# Side-chain substitutions in a minibinder against a Tox-SHH domain protein

The starting design was a 71-residue minibinder that laid two helices and their connecting loop against a largely helical site on a Tox-SHH domain-containing protein from Paenibacillus popilliae. All structures and changes in binding described here were computed, not measured.

Target sequence: MDFTYRRLDEKENKQGNVKGGSFKEVNASKGQNEVGHHIAQNAYNKRNGISRNDGPAVLMSKYDHSMTRTFAGKGKASMRADDALRLNGRQRMAKDVWDVRKHFGRNYNEGLRQAVRYGQQVYKKIK

Starting binder sequence: MSDDDDDDVTFALEMVRLFGSMRGSPKASRKFFKRMLREMLKELGPDERRRAVARADGDDDDAAEALAALA

In silico complex, binder last:
Amino acid sequence: MDFTYRRLDEKENKQGNVKGGSFKEVNASKGQNEVGHHIAQNAYNKRNGISRNDGPAVLMSKYDHSMTRTFAGKGKASMRADDALRLNGRQRMAKDVWDVRKHFGRNYNEGLRQAVRYGQQVYKKIK
Amino acid sequence: MSDDDDDDVTFALEMVRLFGSMRGSPKASRKFFKRMLREMLKELGPDERRRAVARADGDDDDAAEALAALA
């Protein structure tokens, strides 16, 4: 992330400063060309009774989101890979954090830390 | 954000804590995450690793155990 881009425009400031957490909070904070990126995948969360809005997520540009291991048509294969490893929610979250770090370096670290902190509480309730 | 080195250490500790909460996970998944954590910790310099170990020793038995396993 380029910090000379302190040009979070007025719309983004009015939407708040949540970089990671629940998808609801992150989605409420997004600006143009941003989305909430679920970690772990929404499909996994729904399987375990966690709504789209309650799923852990990080605020991400639409372009970067399209590059992730779980985007759109890649999501089904990613679910199968994680199922084959018998990953629980925390483990899937960790794998998706690493995917973001590998693609984008430190750009999303603040959001990732926030999402992980929230997700630890969410996934603690799942057996 | 101004403390890039501290951010990396804090981030690594969050991942170590997340990883440590996986006690009782299947062997294959633990092996996978041990490798992943090892790769992430290799990105830290020696001073950053020492700080991570020191913070883990004070914070979390699981984090300290995971870091020791990678030494």

On the binder's first helix, Phe11, Met15 and Leu18 covered a patch around the target's Met93, Ala94 and Val97. On the second, Phe32 and Phe33 lay against the target's Leu85, Leu87 and Lys95, while Met36 and Met40 met its Trp98. The binder's Asp8, Glu14 and Glu43 formed salt bridges with target Arg106, Arg117 and Arg101, respectively.

Each variant was compared with the parent sequence, the best design up to that point. All substitutions were made in the binder.

## Met15Leu + Met22Leu

The Met15Leu + Met22Leu change was predicted to be neutral for binding. Leucine preserved the hydrophobic contact between position 15 and target Val97. In the loop, Leu22 only grazed target Gln91, against which methionine had packed. The pair was not kept.

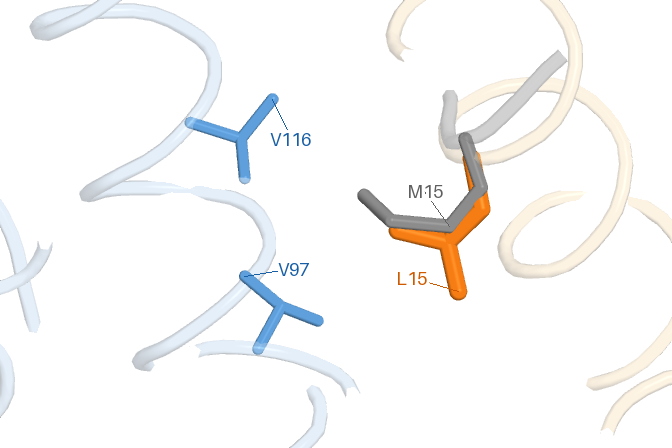
Met15Leu beside target Val97 and Val116, with the old side chain in gray, the new one in orange and target residues in blue. Here and below, any dashes link polar atoms that lie close in one sampled model; the text goes by what most predictions agree on, which may be fewer bonds.

## Phe32Glu

Predicted affinity after Phe32Glu stood level with that of the parent sequence, which was retained. Glutamate gave up the ring's packing against target Leu85 and Lys95 and merely brushed Trp98, suggesting that this packing contributed little.

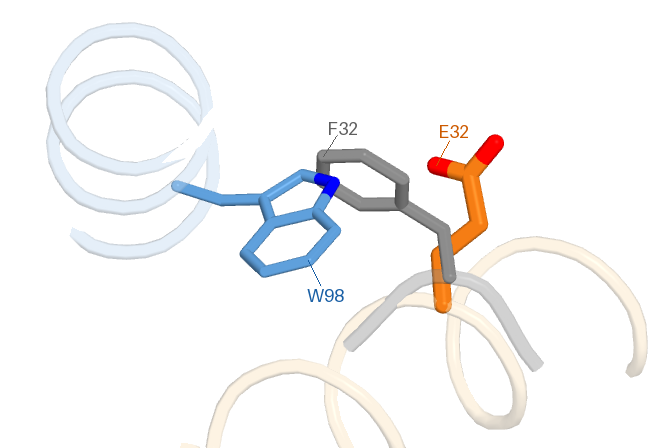
Phe32Glu near target Trp98, with the old binder laid onto the new pose.

## Leu18Trp + Phe33Tyr

The Leu18Trp + Phe33Tyr variant had lower computed affinity than its parent and was discarded. Leu18 had nestled among target Arg90, Met93, Ala94 and Gln120, and Phe33 against Leu87, Gln91, Ala94 and Lys95. The variant could not be placed reliably on the target. Crowding by the indole or the added hydroxyl was plausible, but neither was tested alone.

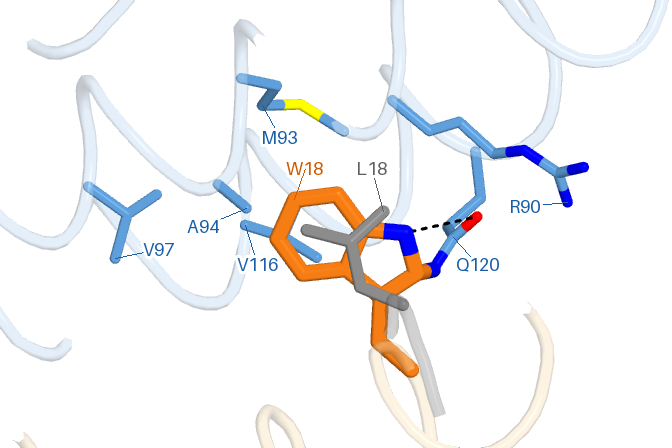
Leu18Trp with target Arg90, Met93, Ala94, Val97, Val116 and Gln120.

## Asp7Glu + Phe19Ile

Grafting Asp7Glu + Phe19Ile onto the parent greatly improved its predicted grip, and both were carried forward. Asp7 had skimmed target Arg113, and the longer glutamate also just reached Asn109. Ile19 lightly touched target Gln91 and Ala94, whereas phenylalanine had made no lasting contact.

Elsewhere, binder Leu18 gained a backbone hydrogen bond with target Arg90, and binder Glu43 packed against target Trp98. The binder may have seated better as a whole, though neither substitution could be credited separately.

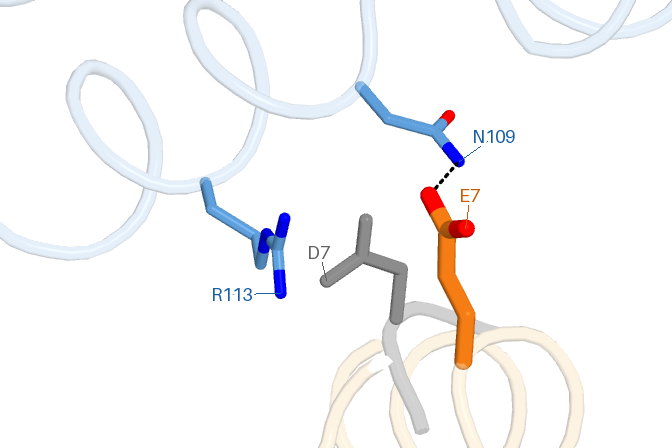
Asp7Glu beside target Asn109 and Arg113.

## Phe32His

The Phe32His change made no appreciable difference to predicted binding and was not adopted. The smaller, more polar imidazole lay against target Leu85 and Lys95, as the phenyl ring had.

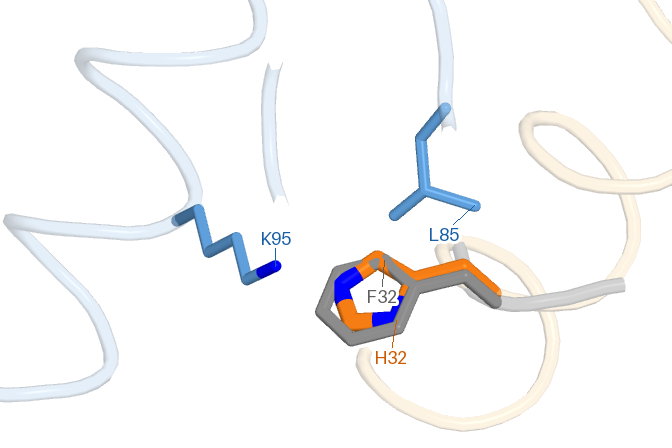
Phe32His with target Leu85 and Lys95.

## Thr10Asp

Computed affinity after Thr10Asp remained at the parent's level, so threonine stayed. Neither side chain on this first-helix position engaged the target consistently, and the added charge found no partner.

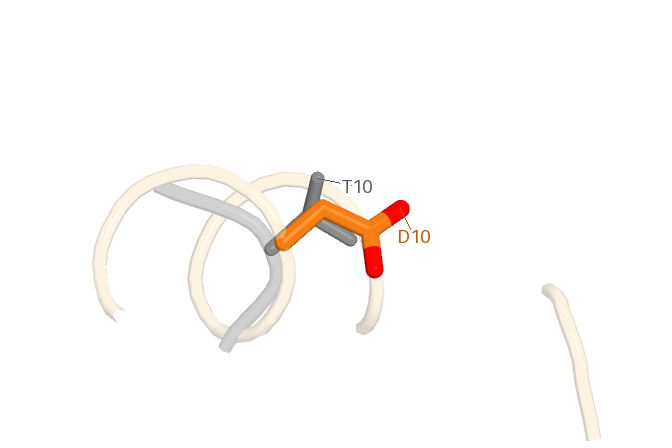
Thr10Asp, with no target residue close enough to be drawn.

## Asp4Glu + Thr10Asp + Met36Gln

The Asp4Glu + Thr10Asp + Met36Gln variant decreased in predicted affinity and was dropped. Binder positions 4 and 10 stayed clear of the target. Gln36 kept methionine's contact with target Trp98, and added packing against Ala94 and a hydrogen bond to its backbone. Binder Glu7 also gained a salt bridge with target Arg113.

These gains did not explain the decline. Thr10Asp had been neutral alone, and the cost of burying a polar amide at position 36 was one possible, unproven cause.

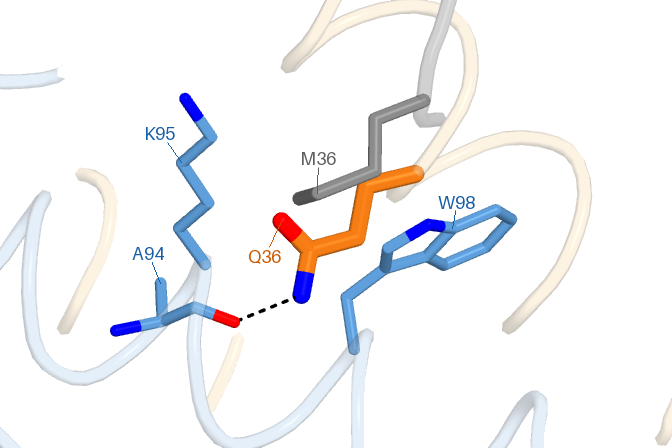
Met36Gln with target Ala94, Lys95 and Trp98.

## Phe32Ile

Placing Phe32Ile in the parent left its modelled grip unchanged, and it was not kept. Isoleucine held on to target Leu85 but lost Lys95, further evidence that this position needed no aromatic ring.

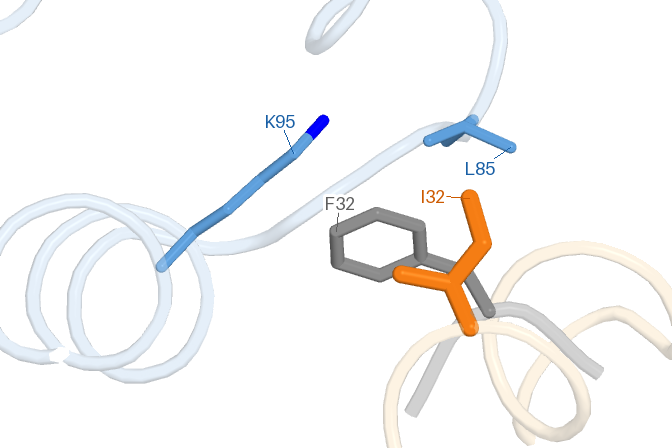
Phe32Ile near target Leu85 and Lys95.

## Met15Val

The Met15Val change was predicted to help binding and entered the parent sequence. Methionine had packed against target Ala94 and Val97, which valine scarcely touched, and binder Leu18 lost its backbone hydrogen bond with target Arg90. The contacts therefore did not account for the gain. A short, less flexible side chain may have suited this spot better than methionine or the leucine tried earlier.

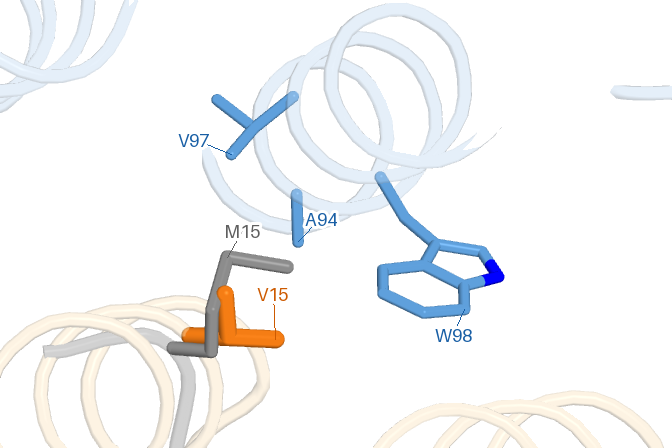
Met15Val beside target Ala94, Val97 and Trp98.

## Glu7Asn + Phe32Arg

Predicted affinity after Glu7Asn + Phe32Arg fell below the parent's, and the pair was rejected. Glu7 had by now packed and hydrogen-bonded with target Asn109, whereas Asn7 bonded to Arg113. Arg32 kept the contact with target Leu85 but brought a positive charge close to Lys95. The salt bridge from binder Asp8 to target Arg101 disappeared, and binder Phe11 traded target Trp98 for Leu112.

Both substitutions made the binder more positive against a basic surface, so either could have been responsible.

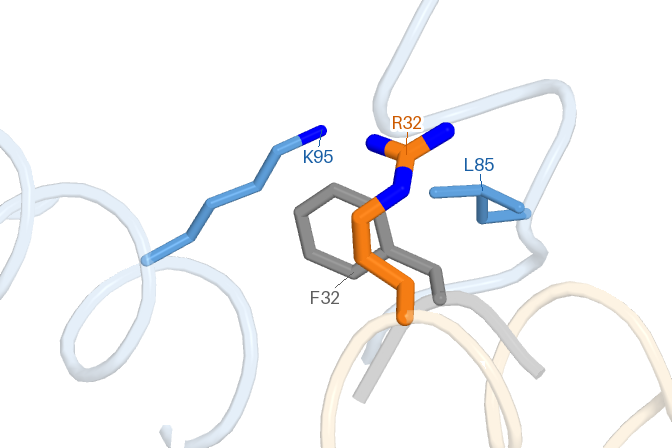
Phe32Arg with target Leu85 and Lys95.

## Phe11Tyr + Leu18Phe

The Phe11Tyr + Leu18Phe variant had far lower predicted affinity and was set aside. Phe11 had rested on target Val97, Trp98 and Arg101, and Leu18 had filled the space among Arg90, Met93, Ala94, Val116 and Gln120. No dependable binding geometry emerged for the variant. An aromatic residue at position 18 had again accompanied a loss, hinting at limited room, although Tyr11 could also have contributed.

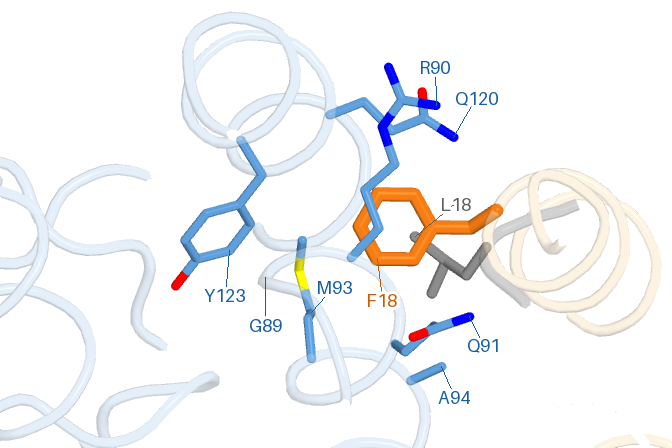
Leu18Phe with target Gly89, Arg90, Gln91, Met93, Ala94, Gln120 and Tyr123.

## Thr10Val

Introducing Thr10Val neither tightened nor loosened the predicted grip, and the parent stood. Valine lost threonine's marginal contact with target Arg113. Binder Leu18 regained its backbone hydrogen bond with target Arg90, without evident benefit.

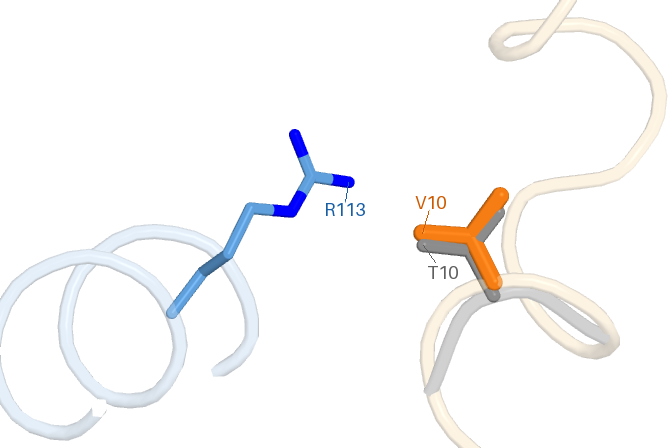
Thr10Val near target Arg113.

## Met40Leu

The Met40Leu change was computed to be neutral and was not retained. Leucine on the second helix no longer reached target Trp98. Binder Phe11 also lost that contact, while binder Glu14 gained packing against target Val116, which may have compensated.

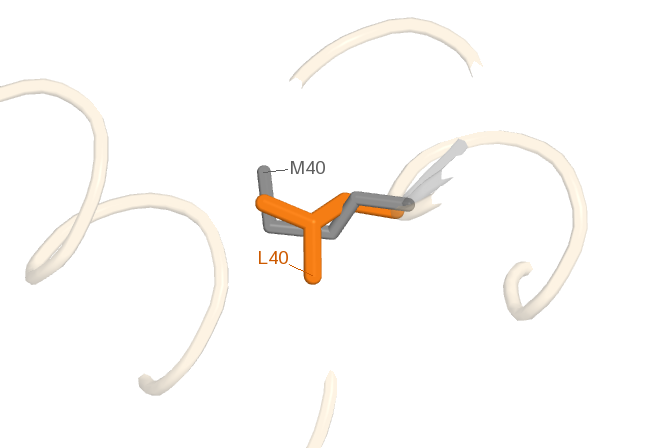
Met40Leu, with the old binder laid onto the new pose and no target residue close enough to be drawn.

## Asp3Glu

Expected affinity after Asp3Glu was about equal to the parent's, so aspartate remained. The substitution conserved the charge near the binder's N-terminus, where neither residue made a persistent target contact.

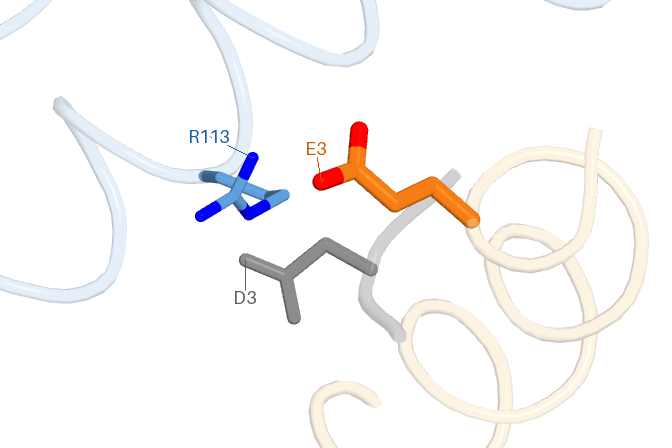
Asp3Glu with target Arg113.

## Ser25Leu + Ser29Gly

The Ser25Leu + Ser29Gly variant increased in predicted affinity and became the parent. In the loop, Ser25 had only brushed target Gln91, but leucine packed against both Gln91 and Leu87. On the second helix, Gly29 kept serine's faint contact with target Leu85 and lost that with Leu87. Binder Ser21 gained a backbone hydrogen bond with target Gln91, and binder Pro26 settled against target Leu85.

Better coverage of the target's leucines was a reasonable explanation, perhaps with glycine making room, but the two effects were not separated.

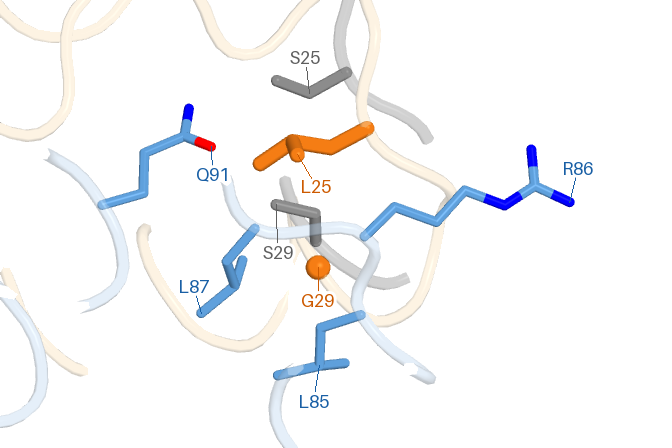
Ser25Leu + Ser29Gly with target Leu85, Arg86, Leu87 and Gln91.

## Phe32His + Lys34Arg + Lys42Gly

Adding Phe32His + Lys34Arg + Lys42Gly left the modelled grip much as it was, and none was adopted at this step. Histidine again reproduced phenylalanine's packing with target Leu85 and Lys95. Positions 34 and 42, also on the second helix, had no regular target contact before or after.

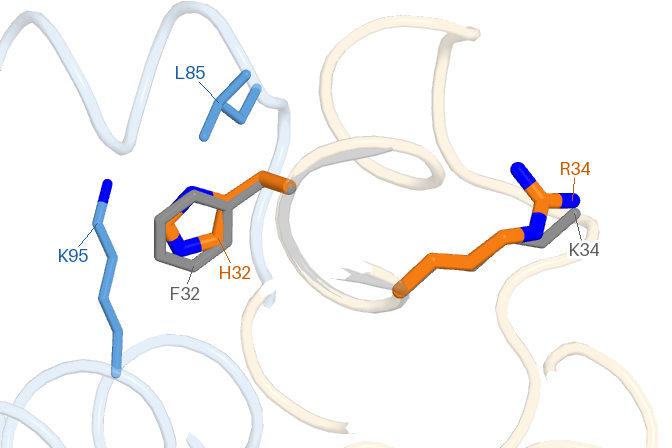
Phe32His + Lys34Arg, shown with target Leu85 and Lys95.

## Asp4Glu + Glu14Asp + Phe32His

The Asp4Glu + Glu14Asp + Phe32His change was predicted to strengthen binding, and all three were carried forward. Position 4 remained out of contact, and His32 preserved the packing with target Leu85 and Lys95. Glu14 had grazed target Arg113, whereas the shorter Asp14 packed against Val116. Binder Glu43 also gained packing against target Arg101.

Since Phe32His had been neutral earlier, Glu14Asp was a plausible contributor, though it was never isolated.

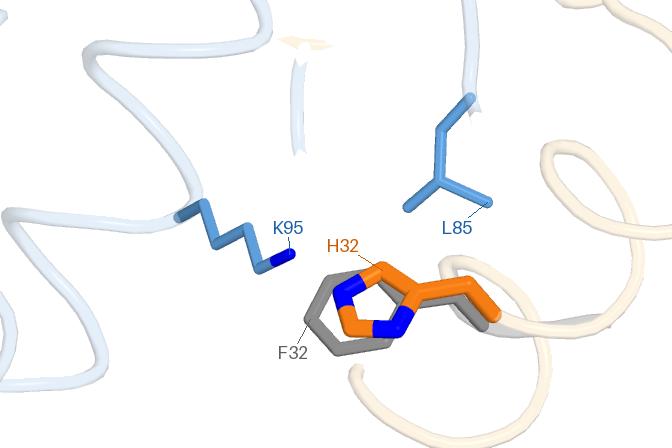
Phe32His beside target Leu85 and Lys95.

## Ile19Met + Glu43Gln

Predicted affinity after Ile19Met + Glu43Gln stood far below the parent's, and both were discarded. Met19 retained the backbone hydrogen bond that Ile19 had come to make with target Gln91. Gln43 still lay against target Trp98 but lost both the packing and the salt bridge with Arg101. Binder Asp14 left target Val116, while binder Glu7 gained packing against target Asn109.

Removing the charge opposite Arg101 was the most apparent cause, although a cost from Met19 could not be excluded.

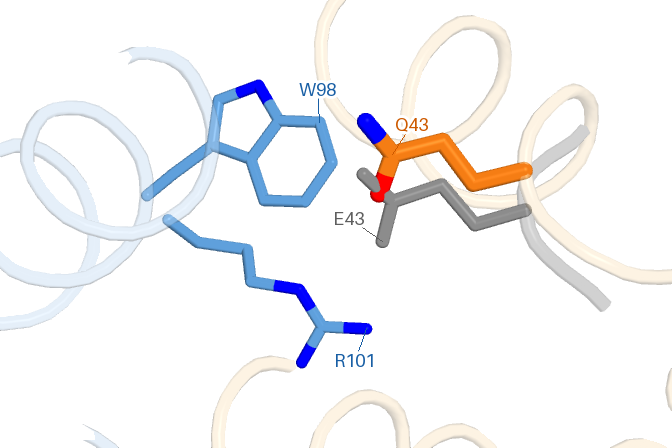
Glu43Gln with target Trp98 and Arg101.

## The resulting design

The best design carried Asp4Glu + Asp7Glu + Glu14Asp + Met15Val + Phe19Ile + Ser25Leu + Ser29Gly + Phe32His. Its interface was modelled with confidence, and its predicted binding was far stronger than that of the starting design.

Final binder sequence: MSDEDDEDVTFALDVVRLIGSMRGLPKAGRKHFKRMLREMLKELGPDERRRAVARADGDDDDAAEALAALA

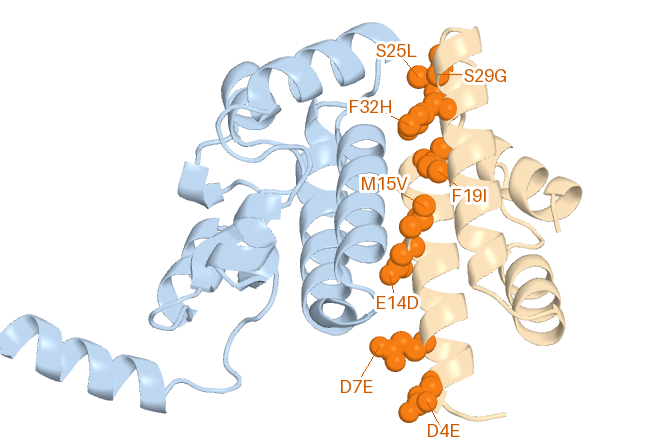
The final complex, with the target in pale blue, the binder in pale orange and side chains that differ from the start as orange spheres.

## What the predictions favored

The predictions favored a hydrophobic center of modest side chains. Binder Phe11 lay on target Val97, Trp98 and Arg101, and binder Leu18 sat among target Arg90, Met93, Ala94, Val116 and Gln120, with valine preferred at binder position 15 and isoleucine at 19. Binder Leu25, Pro26 and Phe33 covered the target's Leu85-to-Gln91 stretch, while Met36, Glu39 and Met40 surrounded the target's Trp98.

Around this center, acidic residues suited the basic surface. Binder Glu43 paired with target Arg101, Asp8 with Arg101 and Arg106, and Glu7 hydrogen-bonded to Asn109, while Asp14 lay against target Val116. Binder positions 3 and 10 tolerated the changes tried, and position 32 accepted aromatic, aliphatic and acidic side chains.

The changes to avoid were all inferred from combined substitutions: aromatic bulk at position 18, tyrosine at 11 or 33, glutamine at 36, a positive charge facing target Lys95, and loss of the acid at 7 or, especially, 43.